The nanobody described here covers a largely hydrophobic patch on an HPr family phosphocarrier protein from Alphaproteobacteria. The patch consists of a short helix rich in leucine and methionine, the loop that follows it, a neighbouring loop carrying arginine and histidine, and the edge of a strand. All structures and binding effects reported here are predicted by computation; none was measured in a laboratory.

Target sequence: MAAVTIQTGALGIKKKVLVTNARGLHARAAAKVVKLSEQFQCDITVRHGDQSASGKSMLDLLMLAATPGSEIEIEAHGADAVNAVDALAALVTRKFDEE

Starting nanobody sequence: QVQLVESGGGLVQAGGSLRLSCAASGSIFGLYITGWYRQAPGKQRELVATIDSGGSTNYADSVKGRFTISRDNAKNTVYLQMNSLKPEDTAVYYCRHVQFDDYWIAGYWGQGTQVTVSS

Predicted structure:
């Protein structure tokens, strides 16, 4: 089970999660992140190292190149930010429903 | 394993132009996206432009209309034509290459090339 840390900051809700699926944040996984992110009315940012990506952008997410073992940070701002962060962290934790 | 070598950086006056090159070598396969990021001192790297294996391009708002990304497949080289340069374009420019399919992903960085735009 991946470790998840929730932090509340001035700019939004943040949660760190490990990418533990065998193939990382590849095309199908990124597509699932986009599809889920689009269900929420908030700004969603996914970070890996010095890189950041909109959770609603397939291109941005692929450019993170988050491989297995990567720690990513999910941040959201807006009306349903807590729900978005929780849902996205859960998707990552359950390995994008691939395994 | 993919290696990326950037070139073409330098000092240029505001309003001038530069062309950056990113030569890729090694095992390039699958679908891929190649592009340019830049990092000014004390700031995070930001995406500038990308071109995918199908030729589709994307640009940061701050460079649209001034920068053009292109690719020469025979040379495995991606170019960034930078026109109408401004002092705020001053940064180290890094080539980024990400290759992937439905089941895997791998990303690579170049070492960067300095672009300095003087007023």
């Amino acid at each position: 089970m991946a470790a998840v840390t929730i932090q509340t900051g001035a700019l939004g809700i943040k949660k760190k999660v490990l990418v533990t699926n065998a193939r990382g944040l590849h095309a199908r996984a990124a597509a699932k992140v986009v599809k889920l992110s689009e269900q929420f009315q908030c700004d969603i940012t996914v970070r890996h190292g010095d890189q950041s990506a909109s959770g609603k952008s397939m291109l941005d997410l692929l450019m993170l190149a988050a491989t297995p073992g990567s720690e990513i940070e999910i941040e959201a701002h807006g009306a349903d930010a807590v729900n978005a962060v929780d849902a996205l962290a859960a998707l990552v934790t359950r390995k994008f429903d691939e395994e | 394993q993919v290696q990326l070598v950037e070139s073409g950086g330098g000092l240029v006056q505001a309003g001038g132009s530069l062309r950056l090159s990113c030569a890729a070598s090694g095992s390039i396969f699958g679908l891929y996206i190649t592009g340019w990021y830049r990092q000014a001192p004390g700031k995070q790297r930001e995406l500038v432009a990308t071109i995918d294996s199908g030729g589709s391009t994307n640009y940061a708002d701050s460079v649209k209309g001034r920068f053009t990304i292109s690719r020469d497949n025979a040379k495995n080289t991606v170019y960034l034509q930078m026109n109408s340069l401004k002092p705020e374009d001053t940064a180290v420019y890094y080539c980024r290459h990400v290759q992937f399919d439905d089941y895997w992903i791998a990303g690579y960085w170049g070492q960067g090339t300095q672009v300095t735009v003087s007023s």

Residues are numbered sequentially along each chain, without an antibody numbering scheme. Initially, nanobody residues Ile33, Tyr37, Thr50 and Asn58 lie against the target helix around Leu59 and Met63, while CDR3 reaches from that helix to the target's Arg23 and His26. Every mutation is made in the nanobody, on the best design so far, called the template.

## Round 1

Arg96→Thr/Val98→Ala, both in CDR3, underperforms the template in silico. Arg96 hydrogen-bonds to the backbone of target Met63 and Leu64 and leans on Met63, while Val98 touches Met63 and Ala65. The variant has no reliable predicted pose. Both replacements are shorter and may fail to reach the helix, although their effects cannot be separated.

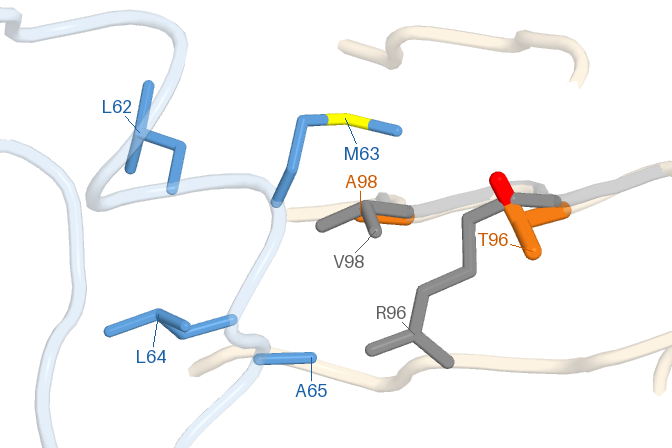
Arg96→Thr/Val98→Ala laid onto the template's pose near target Met63, Leu64 and Ala65, with old side chains gray, new ones orange and target residues blue. Throughout, dashed lines are the polar contacts of just the one model drawn; a bond that most other predictions lack is treated as absent in the text.

## Round 2

The CDR3 mutation Asp102→Pro also underperforms in silico. Proline keeps the backbone hydrogen bond to target His26 and the contact with Arg28, and adds a main-chain hydrogen bond to Arg28. These contacts do not explain the decline; losing a negative charge near the target's arginines, or stiffening the loop, may contribute.

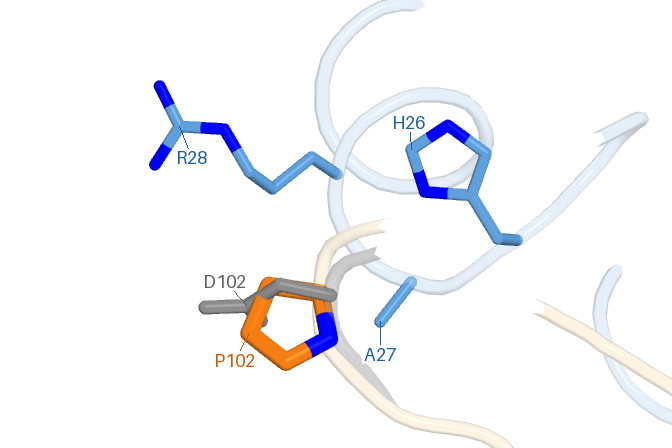
Asp102→Pro with target His26, Ala27 and Arg28.

## Round 3

With Val98→Asp alone, the design underperforms by a wide margin in silico. Valine sits against the nonpolar side chains of target Met63 and Ala65, whereas the aspartate variant cannot be placed with confidence. A carboxylate here would probably shed its water without finding a compensating partner.

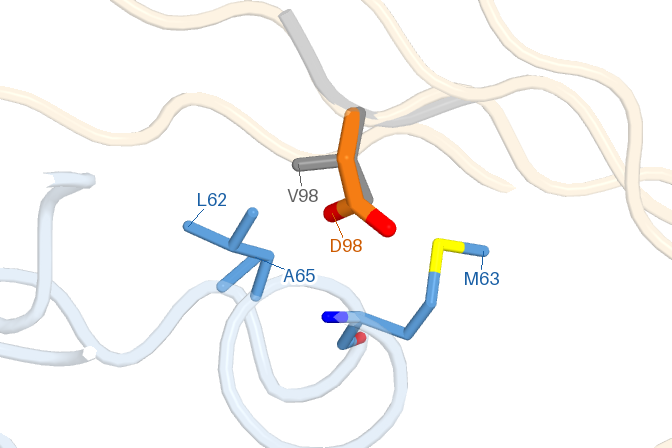
Val98→Asp superimposed on the template's pose beside target Leu62, Met63 and Ala65.

## Round 4

Asp102→Glu/Trp104→His, both in CDR3, roughly matches the template in silico and is not adopted. Glutamate preserves the charge and the contacts with target His26 and Arg28. Trp104 only grazes Arg23 and His26, and histidine grazes His26 alone. The main-chain hydrogen bond between nanobody Asp101 and target Ala27 disappears at no evident net cost.

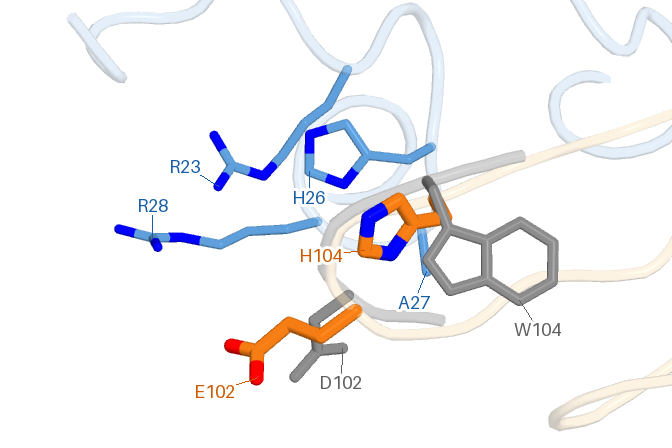
Asp102→Glu/Trp104→His with target Arg23, His26, Ala27 and Arg28.

## Round 5

Arg96→Asn/Ile105→Thr greatly underperforms in silico. In the template, Ile105 of CDR3 nestles among target Leu25, His26, Leu62 and Ala65. Threonine is smaller and more polar, and asparagine is probably too short to reproduce the arginine's hydrogen bonds. No dependable pose emerges, and either mutation could be responsible.

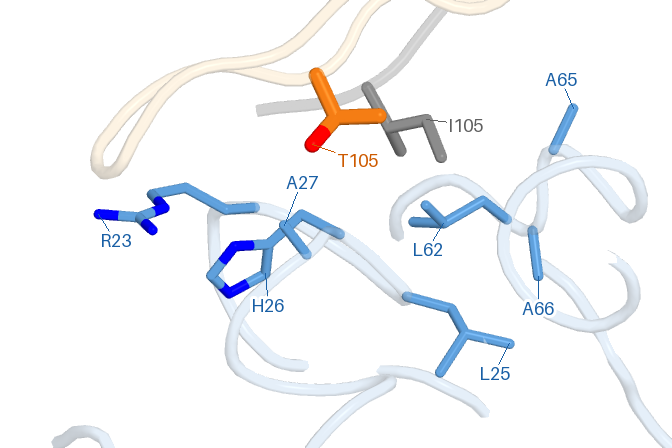
Ile105→Thr near target Leu25, His26, Leu62 and Ala65.

## Round 6

On its own, Arg96→Phe severely underperforms in silico, leaving the binding pose uncertain. Phenylalanine could in principle lie against target Met63, but its ring cannot donate hydrogen bonds to the backbone of Met63 and Leu64. This suggests that the position needs arginine's long reach and polar tip, with bulk alone being insufficient.

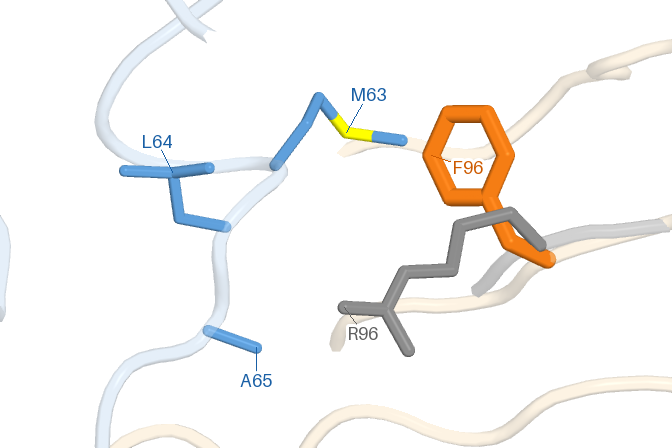
Arg96→Phe laid onto the template's pose beside target Met63, Leu64 and Ala65.

## Round 7

Ser56→Met/Trp104→Gly outperforms the template in silico and replaces it. Position 56, in CDR2, makes no persistent target contact with either side chain, and position 104 still only brushes target Arg23 and His26. Nearby, the backbone hydrogen bond of nanobody Asp102 moves from His26 to Arg23, Asp101 loses its bond to Ala27, and Tyr103 stops resting on Arg23. Glycine may let CDR3 settle more comfortably, but the contacts offer no clear explanation and neither mutation is tested alone.

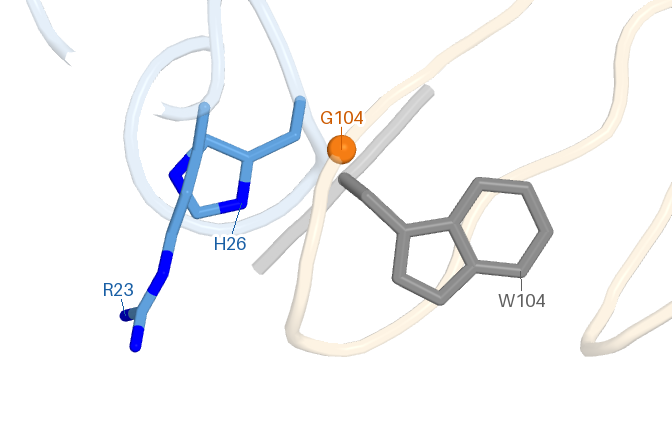
Trp104→Gly with target Arg23 and His26.

## Round 8

Asp102→Glu/Ile105→Ser falls far behind the new template in silico. Asp102 had a backbone hydrogen bond to target Arg23, and Ile105 contacted Leu25, His26, Leu62 and Ala65; the variant yields no trustworthy pose. Since glutamate was tolerated in round 4, albeit in a different context, the likelier cause is small, polar serine at a mostly hydrophobic site.

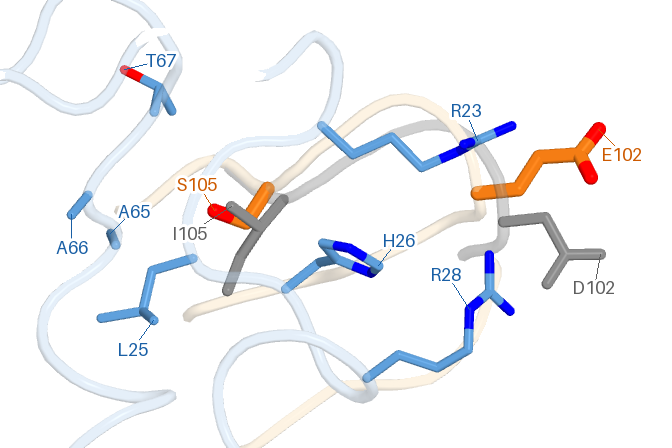
Ile105→Ser/Asp102→Glu near target Arg23, Leu25, His26 and Ala65.

## Round 9

For Asp101→Asn/Ile105→Tyr, the result in silico is underperformance. Position 101 in CDR3 loses its faint contact with target His26. Tyrosine spreads across Gly24 to His26 and Ala65 to Thr67, hydrogen-bonding to the backbone of Leu25, Leu62 and Ala65, and nanobody Asp102 gains a salt bridge to Arg23. However, nanobody Tyr37 loses its hydrogen bond to Gln51, and Val98 leaves Ala65. The large ring may make its local gains by displacing the rest of the interface.

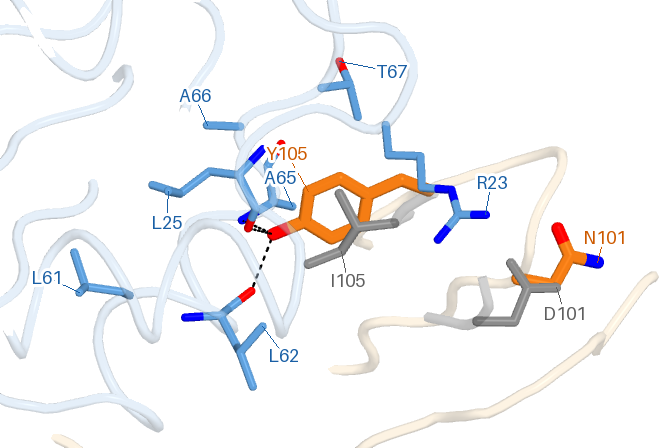
Ile105→Tyr/Asp101→Asn near target Arg23, Leu25, Leu62 and Ala65.

## Round 10

Asp52→Leu/Ile105→Pro outperforms in silico and becomes the template. Asp52 in CDR2 had no stable target contact, whereas leucine lightly touches target Leu59. Proline gives up the isoleucine's contacts with Leu25, His26 and Leu62 and lies along Ala65, Ala66 and Thr67. Nanobody Phe100 shifts from Ala27 to His26, and Asp102 loses its backbone bond to Arg23. A compact ring that restrains CDR3 and the removal of a charge near Leu59 are both plausible sources of the gain.

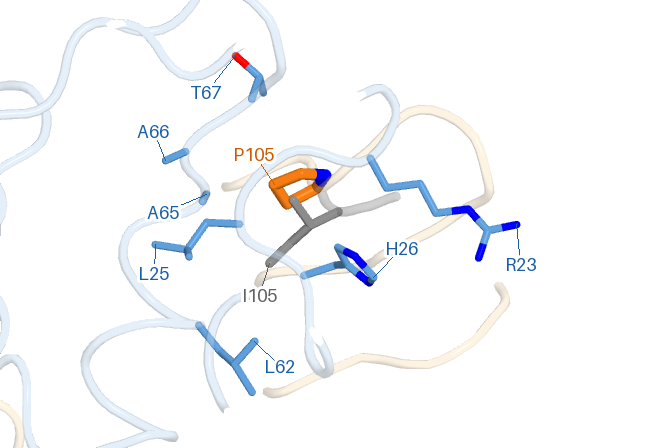
Ile105→Pro near target Leu25, His26, Leu62, Ala65, Ala66 and Thr67.

## Round 11

Arg96→Phe/Phe100→Tyr underperforms heavily in silico. In this template, Arg96 hydrogen-bonds to the backbone of target Met63, and Phe100 of CDR3 rests on His26 and Leu62. The variant has no well-supported pose. Arg96→Phe was damaging by itself in round 6, so little can be concluded about tyrosine's added hydroxyl.

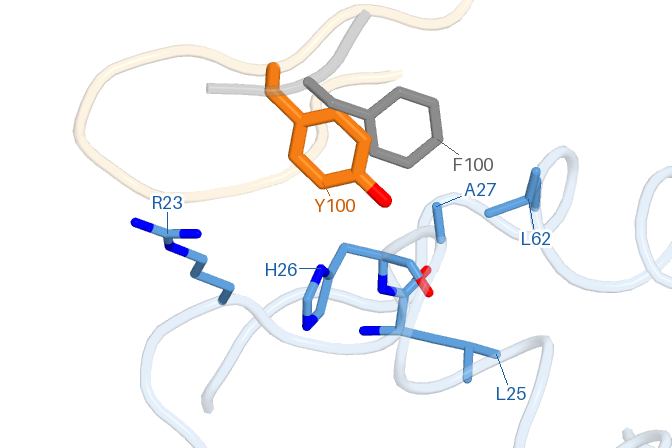
Phe100→Tyr superimposed on the template's pose near target Leu25, His26, Ala27 and Leu62.

## Round 12

In silico, Asn58→Met/Asp101→Glu underperforms sharply. Asn58 in CDR2 lies against target Leu59, while Asp101 only skims Arg23. Both side chains become longer, and the complex can no longer be modelled with confidence. Methionine might crowd Leu59, but an effect of glutamate on CDR3 cannot be excluded.

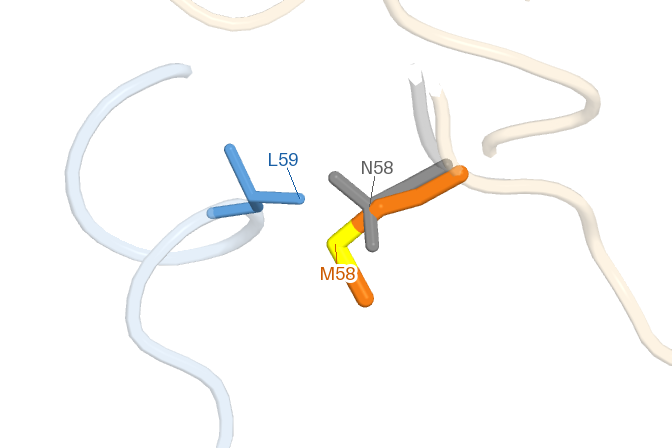
Asn58→Met laid onto the template's pose beside target Leu59.

## Round 13

The single mutation Asn58→Ser outperforms in silico and is carried forward. Serine contacts target Leu59 just as asparagine did, so the contacts alone do not account for the improvement. A smaller side chain may let CDR2 fit more closely against the helix, which would also agree with round 12.

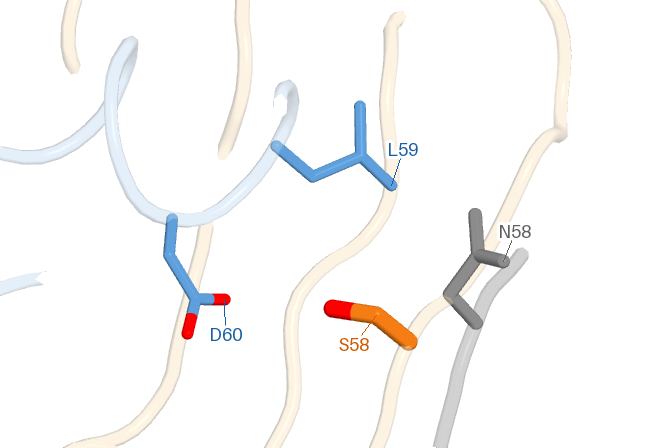
Asn58→Ser with target Leu59 and Asp60.

## Round 14

Asp102→Asn/Pro105→Phe underperforms the template by a large margin in silico. Asp102 forms a salt bridge with target Arg23 in this template, and asparagine reduces it to a hydrogen bond. Phenylalanine reaches Gly24, Leu25 and His26 and keeps Ala65 and Thr67, but loses Ala66. Nanobody Arg96 also loses its bond to the Leu64 backbone. As in round 9, an aromatic ring at 105 accompanies losses elsewhere, though the missing charge may matter too.

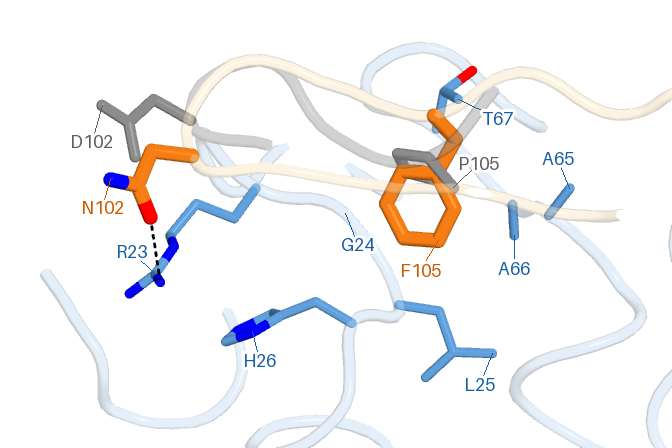
Pro105→Phe/Asp102→Asn near target Arg23, Leu25, His26, Ala65 and Thr67.

## Round 15

Gly104→Leu, made alone, strongly underperforms in silico. Glycine sits at the edge of contact with target Ala22, Arg23 and Pro68, whereas leucine presses on Pro68. At the same time, nanobody Pro105 loses Ala66 and Arg96 loses its hydrogen bond to Leu64. The added side chain probably props CDR3 away from the target or disfavors a turn that glycine allows.

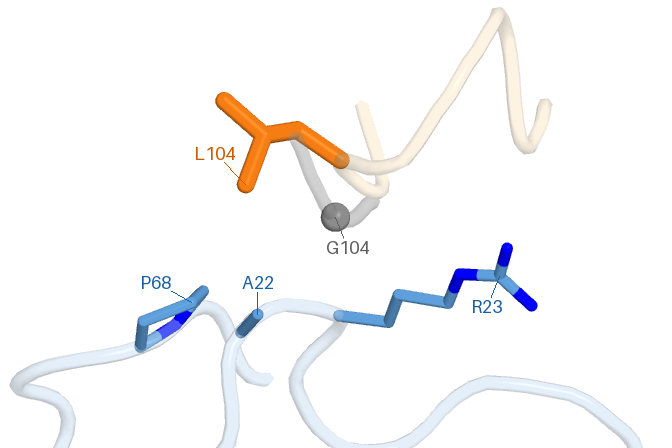
Gly104→Leu with target Ala22, Arg23 and Pro68.

## Round 16

With Tyr103→Met/Gly104→Trp, the design substantially underperforms in silico. Position 103 in CDR3 stays peripheral, trading faint contacts with target Ala22 and Pro68 for faint ones with Ala22 and Arg23. Tryptophan lands on Thr67 and Pro68, while nanobody Asp102 loses its salt bridge and Pro105 again loses Ala66. The starting design accommodated tryptophan here, but this result and round 15 suggest that the remodelled loop leaves little room for it.

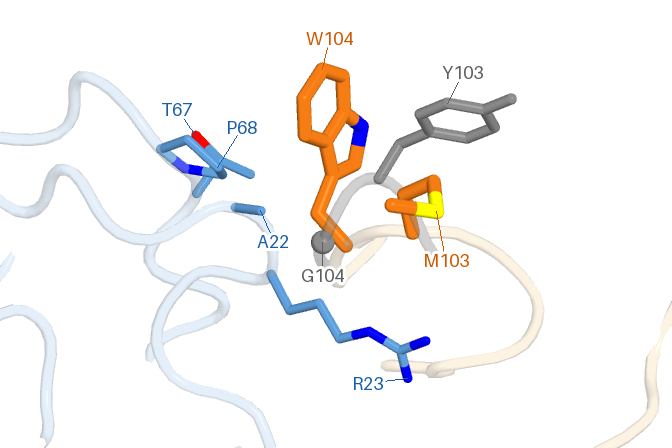
Gly104→Trp/Tyr103→Met with target Ala22, Arg23, Thr67 and Pro68.

## The best design

The template from round 13 is the best overall. It carries Asp52→Leu/Ser56→Met/Asn58→Ser/Trp104→Gly/Ile105→Pro, far outperforms the starting nanobody in silico, and has a confidently predicted interface. In this model, Leu52, Met56 and Ser58 all rest on target Leu59.

Final nanobody sequence: QVQLVESGGGLVQAGGSLRLSCAASGSIFGLYITGWYRQAPGKQRELVATILSGGMTSYADSVKGRFTISRDNAKNTVYLQMNSLKPEDTAVYYCRHVQFDDYGPAGYWGQGTQVTVSS

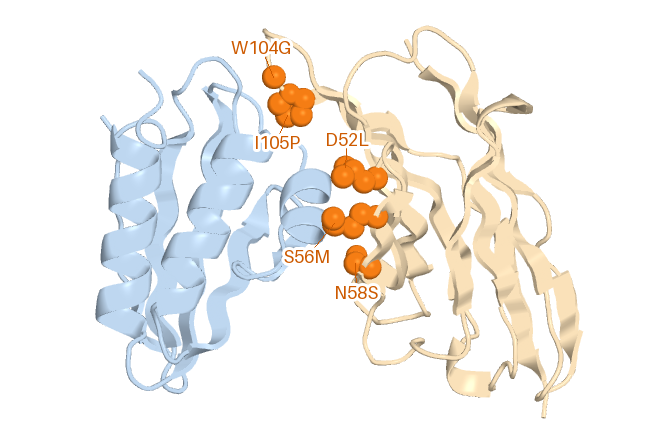
The whole final complex, with the target pale blue, the nanobody pale orange and side chains that differ from the start shown as orange spheres.

## What the target favors

The predictions favor mostly nonpolar coverage of the target helix. Nanobody Ile33, Leu52 and Met56 surround target Leu59, with a small residue preferred at 58. Ile33, Tyr37, Leu47, Thr50 and Val98 cover Met63, Phe100 meets His26 and Leu62, and Tyr37 and Trp109 rest on Gln51. Several of these positions were never varied, so their roles rest on the modelled contacts alone.

Among polar contacts, the predictions most clearly favor Arg96, which hydrogen-bonds to the backbone of target Met63 and Leu64; every variant lacking it underperforms. An acidic residue at 102 appears to suit target Arg23. The preferred CDR3 continues with glycine at 104 and a compact, nonpolar proline at 105, lying along target Ala65 to Thr67.

The predictions argue against replacing Arg96, putting a negative charge at 98, or adding bulk at 104 beside Pro105. Less firmly, because these mutations came in pairs, they disfavor small polar or large aromatic residues at 105 and a long side chain at 58. Extra local contacts tend not to help when the existing ones along the target helix and its following loop are lost in exchange.